Interviewer: The target is the ribosomal protein S18 acetylase RimI from Actinomycetes: MTVTVGTAGLWEAEQLADVAAVTFPLACPPGSTRESIDAFVAEVLSHERFGEYLSDPGRTILAAREDDSVVGYAMLIHGDPADQAIAAAVTHSPTMELSKLYVLPGHHGGHVARELMAAVLDHASTTGCAGVWLGVNQENVRAQRFYAKNGFEVVGTKTFTVGTEVHDDFVMERAV

The starting design is a 63-residue minibinder: MKMTFKEKLKFYYGEFKRTMEAIKESGADEETKKARKEAAKEEADRIRRKIYEEHREEKKKKQ

The predicted pose of the binder on its target:
């Protein structure tokens, strides 16, 4: 019933990784192979890697929780983009990347996603950022619509690799 | 006892889960349970941060 959103701790690394392993495959576009998805989950979204992300001062993870159980999360990466094409497309500085936003199915997903987004924008604002940017698969119309409803606009494009597969993303941005 | 990085993570996650369960099942009032849960989370953070720091240092030695 009650969902709270707050900064995740290292004590939640396994829960976060388990949520990521469930949610990432569900968000992959139809052209994705099981092999590529499984490899990405094993190498990028593992228990060990989430601990690394949680201990990285350049990252913040926000967890949505129901009674101490993680039901969704968002990952933020601090600093201006390293990729020069993205840096040229993004218009607000200082900025922050919304790298991941995922919600478990069957947990009032729209509500949880909205609560996570509100926390993302609040975090960016309180840390002194002028904007937030993200990449979203060009075929993921549902996610694009969600971000547009939250004030994001397309400002460019980039690529994203899952295993051996390269996907085309939009770069979206909003002011904070 | 000499545990690997992965064994340490599994062990201390289990320790954390058992501690949280014990607090939940205790007869303490809600204010006390809340304080004990927060203390357990802080301690789990300290322990795991050290484990990850040691792991990073071990990886540097192999380079």
């Amino acid at each position: 019933m009650t969902v709270t959103v707050g900064t995740a701790g290292l004590w939640e690394a396994e829960q976060l990784a388990d949520v990521a392993a469930v949610t990432f495959p569900l968000a992959c576009p139809p052209g994705s192979t099981r092999e590529s998805i499984d490899a990405f989950v094993a190498e990028v979204l593992s228990h060990e890697r989430f601990g690394e992300y949680l201990s990285d001062p350049g990252r913040t993870i926000l967890a949505a929780r129901e009674d101490d159980s993680v039901v969704g999360y968002a990952m933020l990466i601090h600093g201006d983009p390293a990729d020069q094409a993205i840096a040229a497309a993004v218009t607000h500085s200082p900025t922050m990347e919304l790298s991941k936003l995922y919600v478990l199915p069957g947990h009032h997903g729209g509500h949880v996603a909205r609560e996570l987004m509100a926390a993302v924008l609040d975090h960016a604002s309180t840390t002194g950022c002028a904007g937030v940017w993200l990449g979203v698969n060009q075929e993921n119309v549902r996610a694009q619509r969600f971000y547009a409803k939250n004030g994001f606009e397309v400002v460019g494009t980039k690529t994203f690799t899952v295993g051996t597969e390269v996907h085309d993303d939009f770069v979206m941005e909003r002011a904070v | 006892m000499k545990m690997t990085f992965k064994e340490k993570l599994k062990f201390y996650y289990g320790e954390f889960k058992r501690t949280m369960e014990a607090i939940k099942e205790s007869g303490a009032d809600e204010e006390t349970k809340k304080a004990r849960k927060e203390a357990a989370k802080e301690e789990a953070d300290r322990i795991r941060r050290k484990i990850y720091e040691e792991h990073r240092e071990e990886k540097k030695k192999k380079q």

How does it sit?

Designer: Two binder helices lie against a largely helical patch. The first meets target Trp11, Glu14 and Glu48. The second runs from target Asp68 past Trp11 and Leu10 to the stretch from His47 to Ser55. Every structure and outcome here is a computed view of the interface, with no laboratory measurement behind it.

Interviewer: That design is our template, the best so far. What does editing binder Lys37 to Tyr do?

Designer: Lys37 forms a salt bridge with Asp68 in a target loop. Predicted binding is far weaker, with no reliable pose. Losing the charge pair is the likely cause.

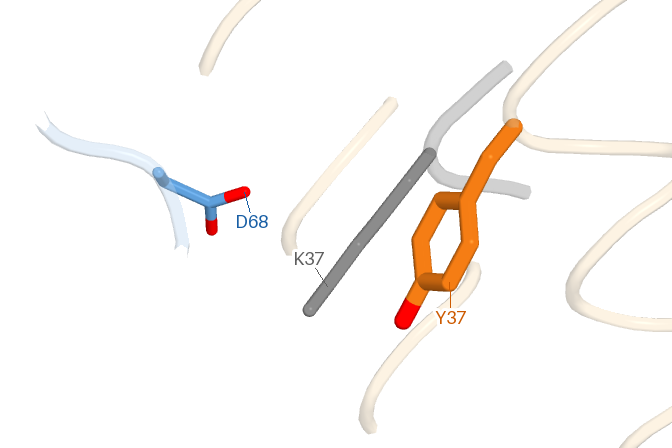
Binder Lys37 to Tyr beside target Asp68, with the old side chain gray, the new one orange and the target blue. The close-ups each come from a single predicted structure, whose polar contacts are dashed; the text follows the consensus of the predictions, so the two can differ.

Interviewer: And binder Phe5 to Trp?

Designer: Phe5, on the first helix, rests against target Glu48. The edit is predicted to diminish binding sharply, leaving the placement uncertain. The larger ring may not fit.

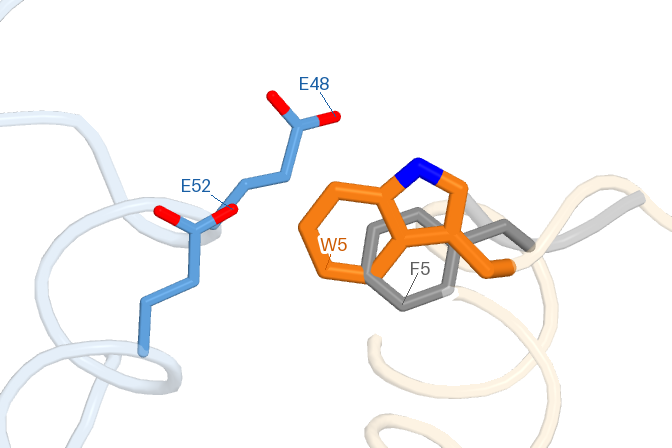
Phe5 to Trp, overlaid on the template's pose, with target Glu48 and Glu52.

Interviewer: What about binder Lys41 to Met?

Designer: This second-helix lysine lies against target Trp11 and pairs with Asp68. Predicted binding is much weaker, and no clear pose emerges. Methionine keeps a long, flexible chain, so the missing charge probably matters.

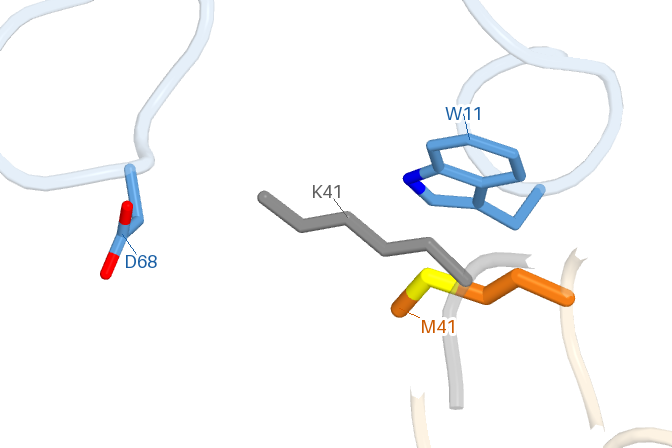
Lys41 to Met, with target Trp11 and Asp68.

Interviewer: Suppose a variant combines binder Phe5 to Tyr with Arg48 to Ala.

Designer: Phe5 touches target Glu48. Arg48, on the second helix, contacts target Leu10, hydrogen-bonds to its backbone and pairs with Glu14. Together the edits are predicted to diminish binding greatly. Without a dependable pose, I can't separate the added hydroxyl from the shortened side chain.

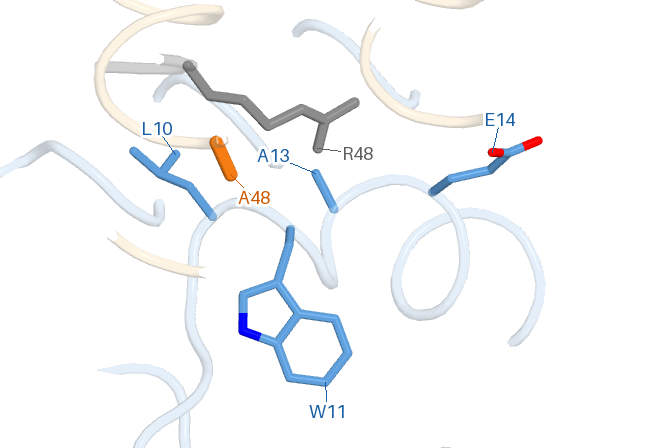
Arg48 to Ala, with target Leu10, Trp11, Ala13 and Glu14.

Interviewer: How does binder Arg49 to Tyr fare?

Designer: Arg49, also on the second helix, leans on target Leu10. Predicted binding is far weaker, and the binder has no settled position. A rigid aromatic ring may be awkward here.

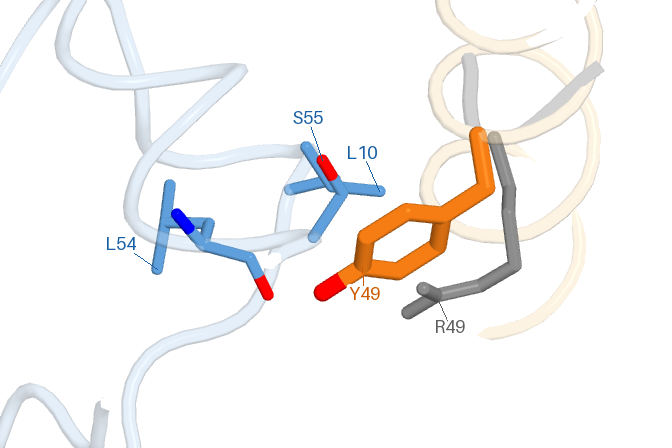
Arg49 to Tyr, overlaid on the template's pose, with target Leu10, Leu54 and Ser55.

Interviewer: And binder Lys37 to Tyr with Tyr52 to Lys?

Designer: Lys37 pairs with target Asp68. Tyr52, further along the second helix, covers target Leu10, Gly51 and Glu52 and hydrogen-bonds to the backbone of His47 and Glu48. This variant's predicted binding is much weaker, with no trustworthy pose. Lys37 to Tyr does that alone, so the other edit's share is unknown.

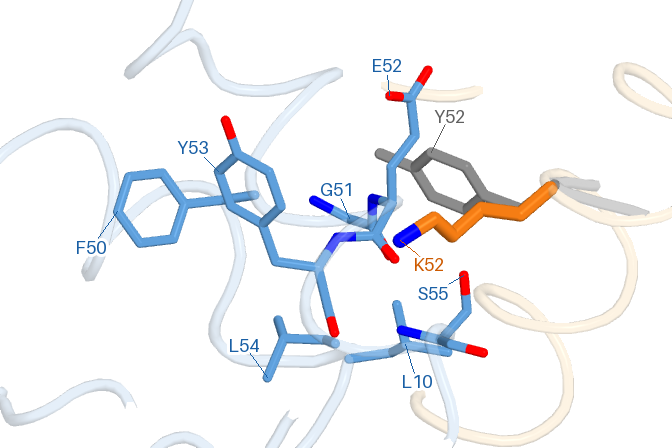
Tyr52 to Lys, overlaid on the template's pose, with target Leu10 and Phe50 through Ser55.

Interviewer: What happens with binder Lys41 to Ile?

Designer: That replaces the lysine spanning target Trp11 and Asp68. It is predicted to diminish binding severely, and the pose is unresolved. As with methionine, a hydrocarbon surface seems no substitute for the salt bridge.

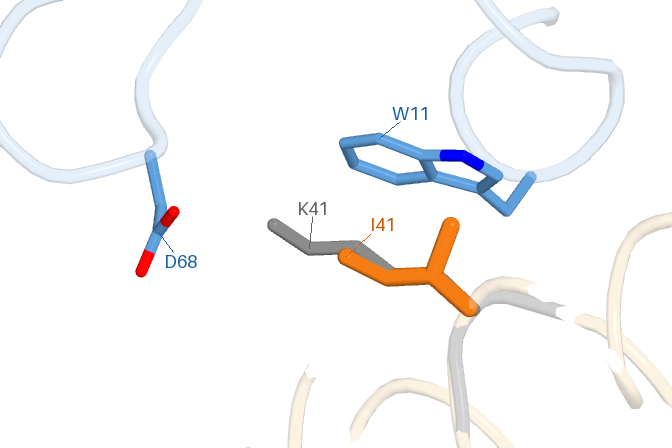
Lys41 to Ile, overlaid on the template's pose, with target Trp11 and Asp68.

Interviewer: Binder Phe16 to Ala?

Designer: Phe16 reaches from the first helix to target Trp11. Predicted binding is far weaker, without a convincing pose. A methyl group presumably cannot replace the contact between aromatic rings.

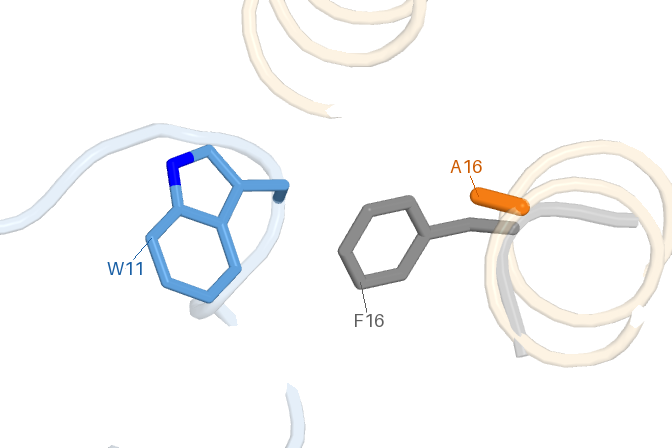
Phe16 to Ala, overlaid on the template's pose, with target Trp11.

Interviewer: What about binder Phe16 to Val plus Asp45 to Leu?

Designer: Phe16 meets target Trp11. Asp45, on the second helix, touches target Gly9 and Leu10 and hydrogen-bonds to the backbone of Leu10 and Trp11. The pair is predicted to diminish binding heavily, and no firm pose results. Leucine's side chain cannot accept those bonds and valine lacks the ring, so either could be responsible.

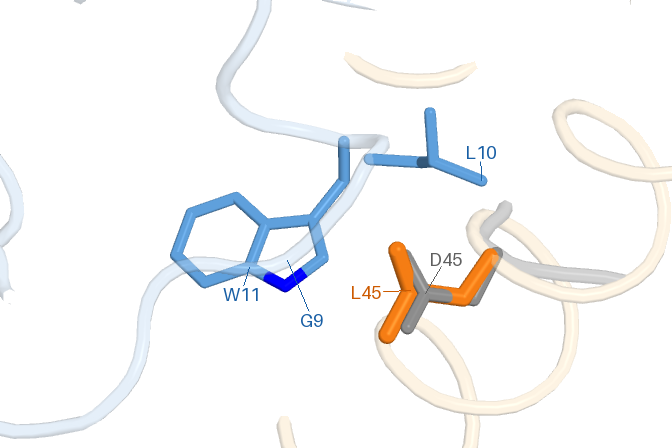
Asp45 to Leu, overlaid on the template's pose, with target Gly9, Leu10 and Trp11.

Interviewer: And binder Phe16 to Leu with Arg56 to Lys?

Designer: Phe16 sits on target Trp11, while Arg56, late in the second helix, hydrogen-bonds to target Ser55. Predicted binding is much weaker, and the placement is doubtful. Both edits keep the general chemistry, suggesting that shape matters at one or both sites.

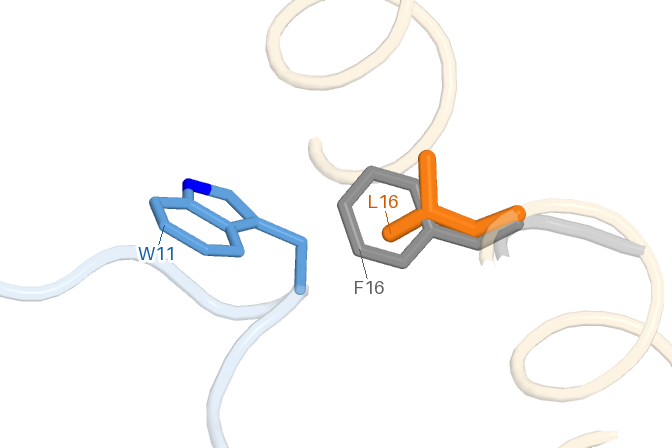
Phe16 to Leu, overlaid on the template's pose, with target Trp11.

Interviewer: What does binder Tyr52 to Ile do?

Designer: The tyrosine lies over target Leu10, Gly51 and Glu52 and bonds to the nearby backbone. Replacing it is predicted to diminish binding greatly, with no reliable pose. Isoleucine has neither the broad ring nor the hydroxyl, and both may count.

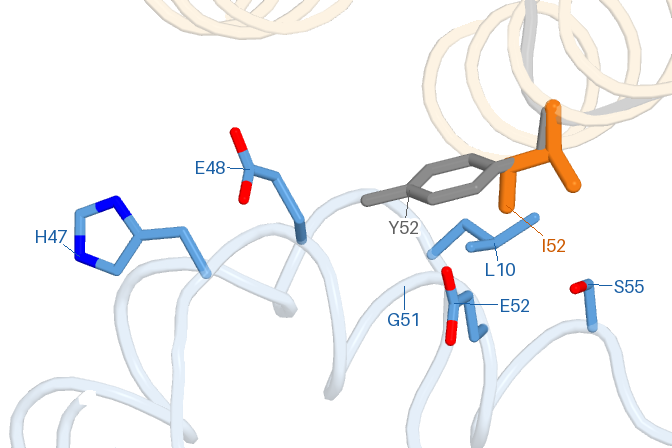
Tyr52 to Ile, overlaid on the template's pose, with target Leu10, His47, Glu48, Gly51, Glu52 and Ser55.

Interviewer: How about binder Phe5 to Val?

Designer: That removes the ring resting on target Glu48. Predicted binding is far weaker, and the pose is unclear. Since tryptophan also fares badly, the site seems to favor phenylalanine's size and shape.

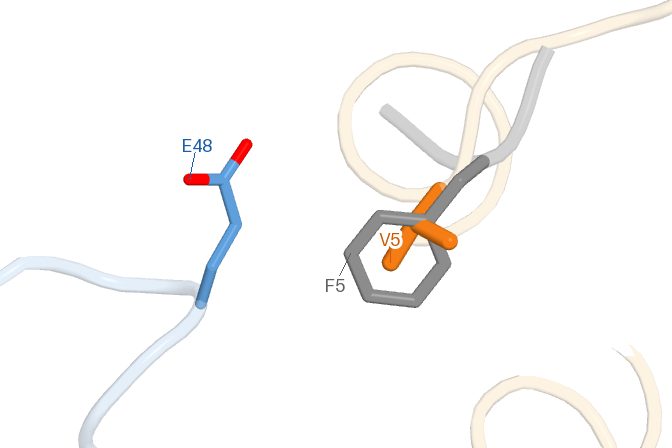
Phe5 to Val, overlaid on the template's pose, with target Glu48.

Interviewer: And binder Leu9 to Val?

Designer: Leu9, on the first helix, only grazes target Glu14 and Glu48. The edit is predicted to diminish binding sharply, leaving no dependable pose. Such light contacts don't explain the loss.

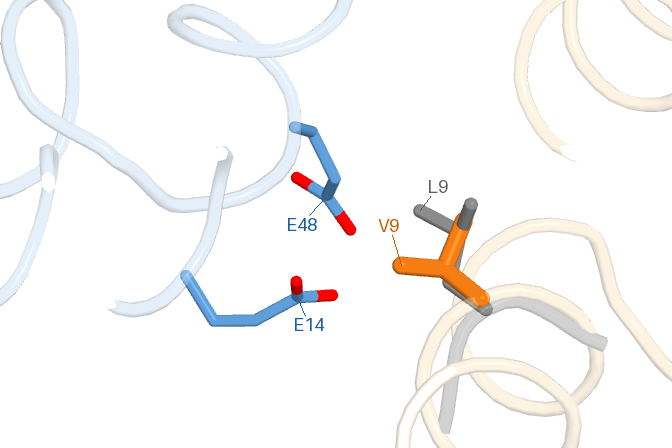
Leu9 to Val, overlaid on the template's pose, with target Glu14 and Glu48.

Interviewer: What about binder Arg49 to Leu?

Designer: Arg49 leans on target Leu10 in the template, still the starting design. Predicted binding is stronger, and this variant becomes the template. Leu49 keeps that contact, and binder Asp45 now nestles against target Trp11. A compact aliphatic chain probably suits Leu10 better than charged arginine or bulky tyrosine.

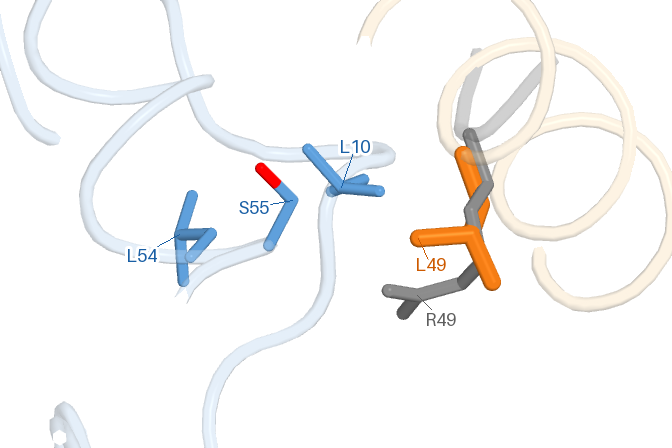
Arg49 to Leu, with target Leu10, Leu54 and Ser55.

Interviewer: On that template, how do binder Ala39 to Lys and Arg48 to Leu fare?

Designer: Ala39, on the second helix, has no consistent target contact. Arg48 touches target Leu10 and pairs with Glu14. The combination is predicted to boost binding, so both edits join the template.

Lys39 finds no steady partner, while Leu48 stays on target Leu10. Binder Lys17 takes over the salt bridge to target Glu14. Binder Tyr13 leaves that glutamate, meets target His47 and hydrogen-bonds to the Leu10 backbone. Binder Ala44 loses contact with target Trp11, as does binder Asp45 with target Gly9. A more hydrophobic surround for Leu10, with Glu14 still paired, may explain the gain, but neither edit is isolated.

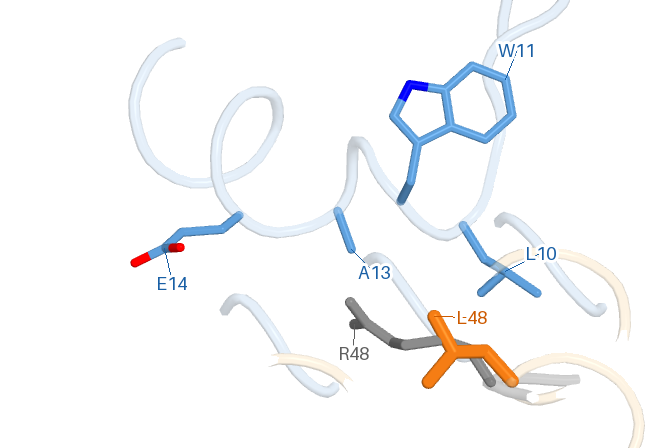
Arg48 to Leu, with target Leu10, Trp11, Ala13 and Glu14.

Interviewer: And binder Phe5 to Leu with Tyr52 to Ile?

Designer: Phe5 rests on target Glu48. Tyr52 bonds to that residue's backbone and covers target Leu10, Gly51, Glu52 and Ser55. Predicted binding is far weaker, so the template stays.

Leu5 makes no lasting contact, and Ile52 keeps only target Leu10 and Gly51. Binder Leu49 and Arg56 stop pressing on target Ser55, and Arg56 loses its backbone bond there. Binder Leu9 gains contact with target His47, and binder Tyr13 with target Glu14, apparently too little compensation. Tyr52 to Ile is damaging alone in the starting design, so it may account for much of this.

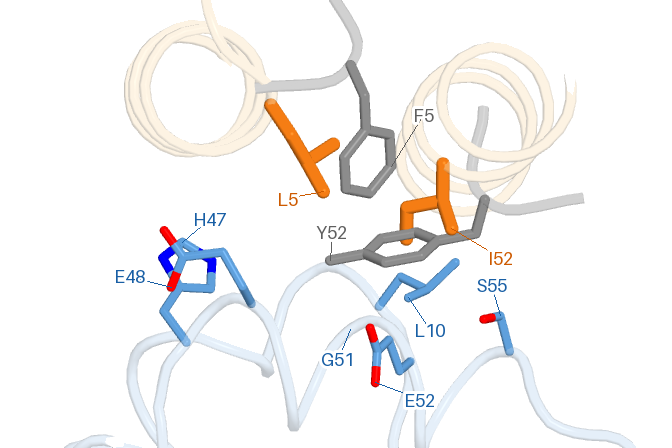
Tyr52 to Ile and Phe5 to Leu, with target Leu10, His47, Glu48, Gly51, Glu52 and Ser55.

Interviewer: Which design comes out best overall?

Designer: The one carrying Ala39 to Lys, Arg48 to Leu and Arg49 to Leu: MKMTFKEKLKFYYGEFKRTMEAIKESGADEETKKARKEKAKEEADRILLKIYEEHREEKKKKQ

Its predicted binding is far stronger than the starting design's, and its interface is modelled with confidence.

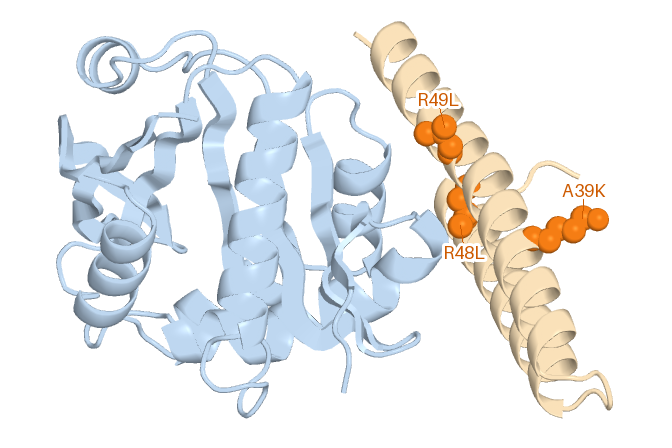
The final complex, with the target pale blue, the binder pale orange and the side chains that differ from the start as orange spheres.

Interviewer: So what does this target want from a binder?

Designer: The predictions favor hydrophobic cover for target Leu10 and Trp11: leucine at binder position 49, phenylalanine at 16, and probably leucine at 48, though its gain comes only alongside Lys39. Around that center, they favor keeping binder Tyr52 across target Gly51 and Glu52, binder Phe5 on target Glu48, and positive side chains at binder 37 and 41 for target Asp68.

The best model also has backbone hydrogen bonds from binder Tyr13 and Asp45 to target Leu10, and from binder Arg56 to target Ser55. Binder Lys6 and Lys17 pair with target Glu48 and Glu14, respectively. No variant tests these individually.

The predictions disfavor uncharged replacements for the lysines facing Asp68, smaller side chains at binder 5, 16 or 52, tryptophan at 5, tyrosine at 49 and valine at 9.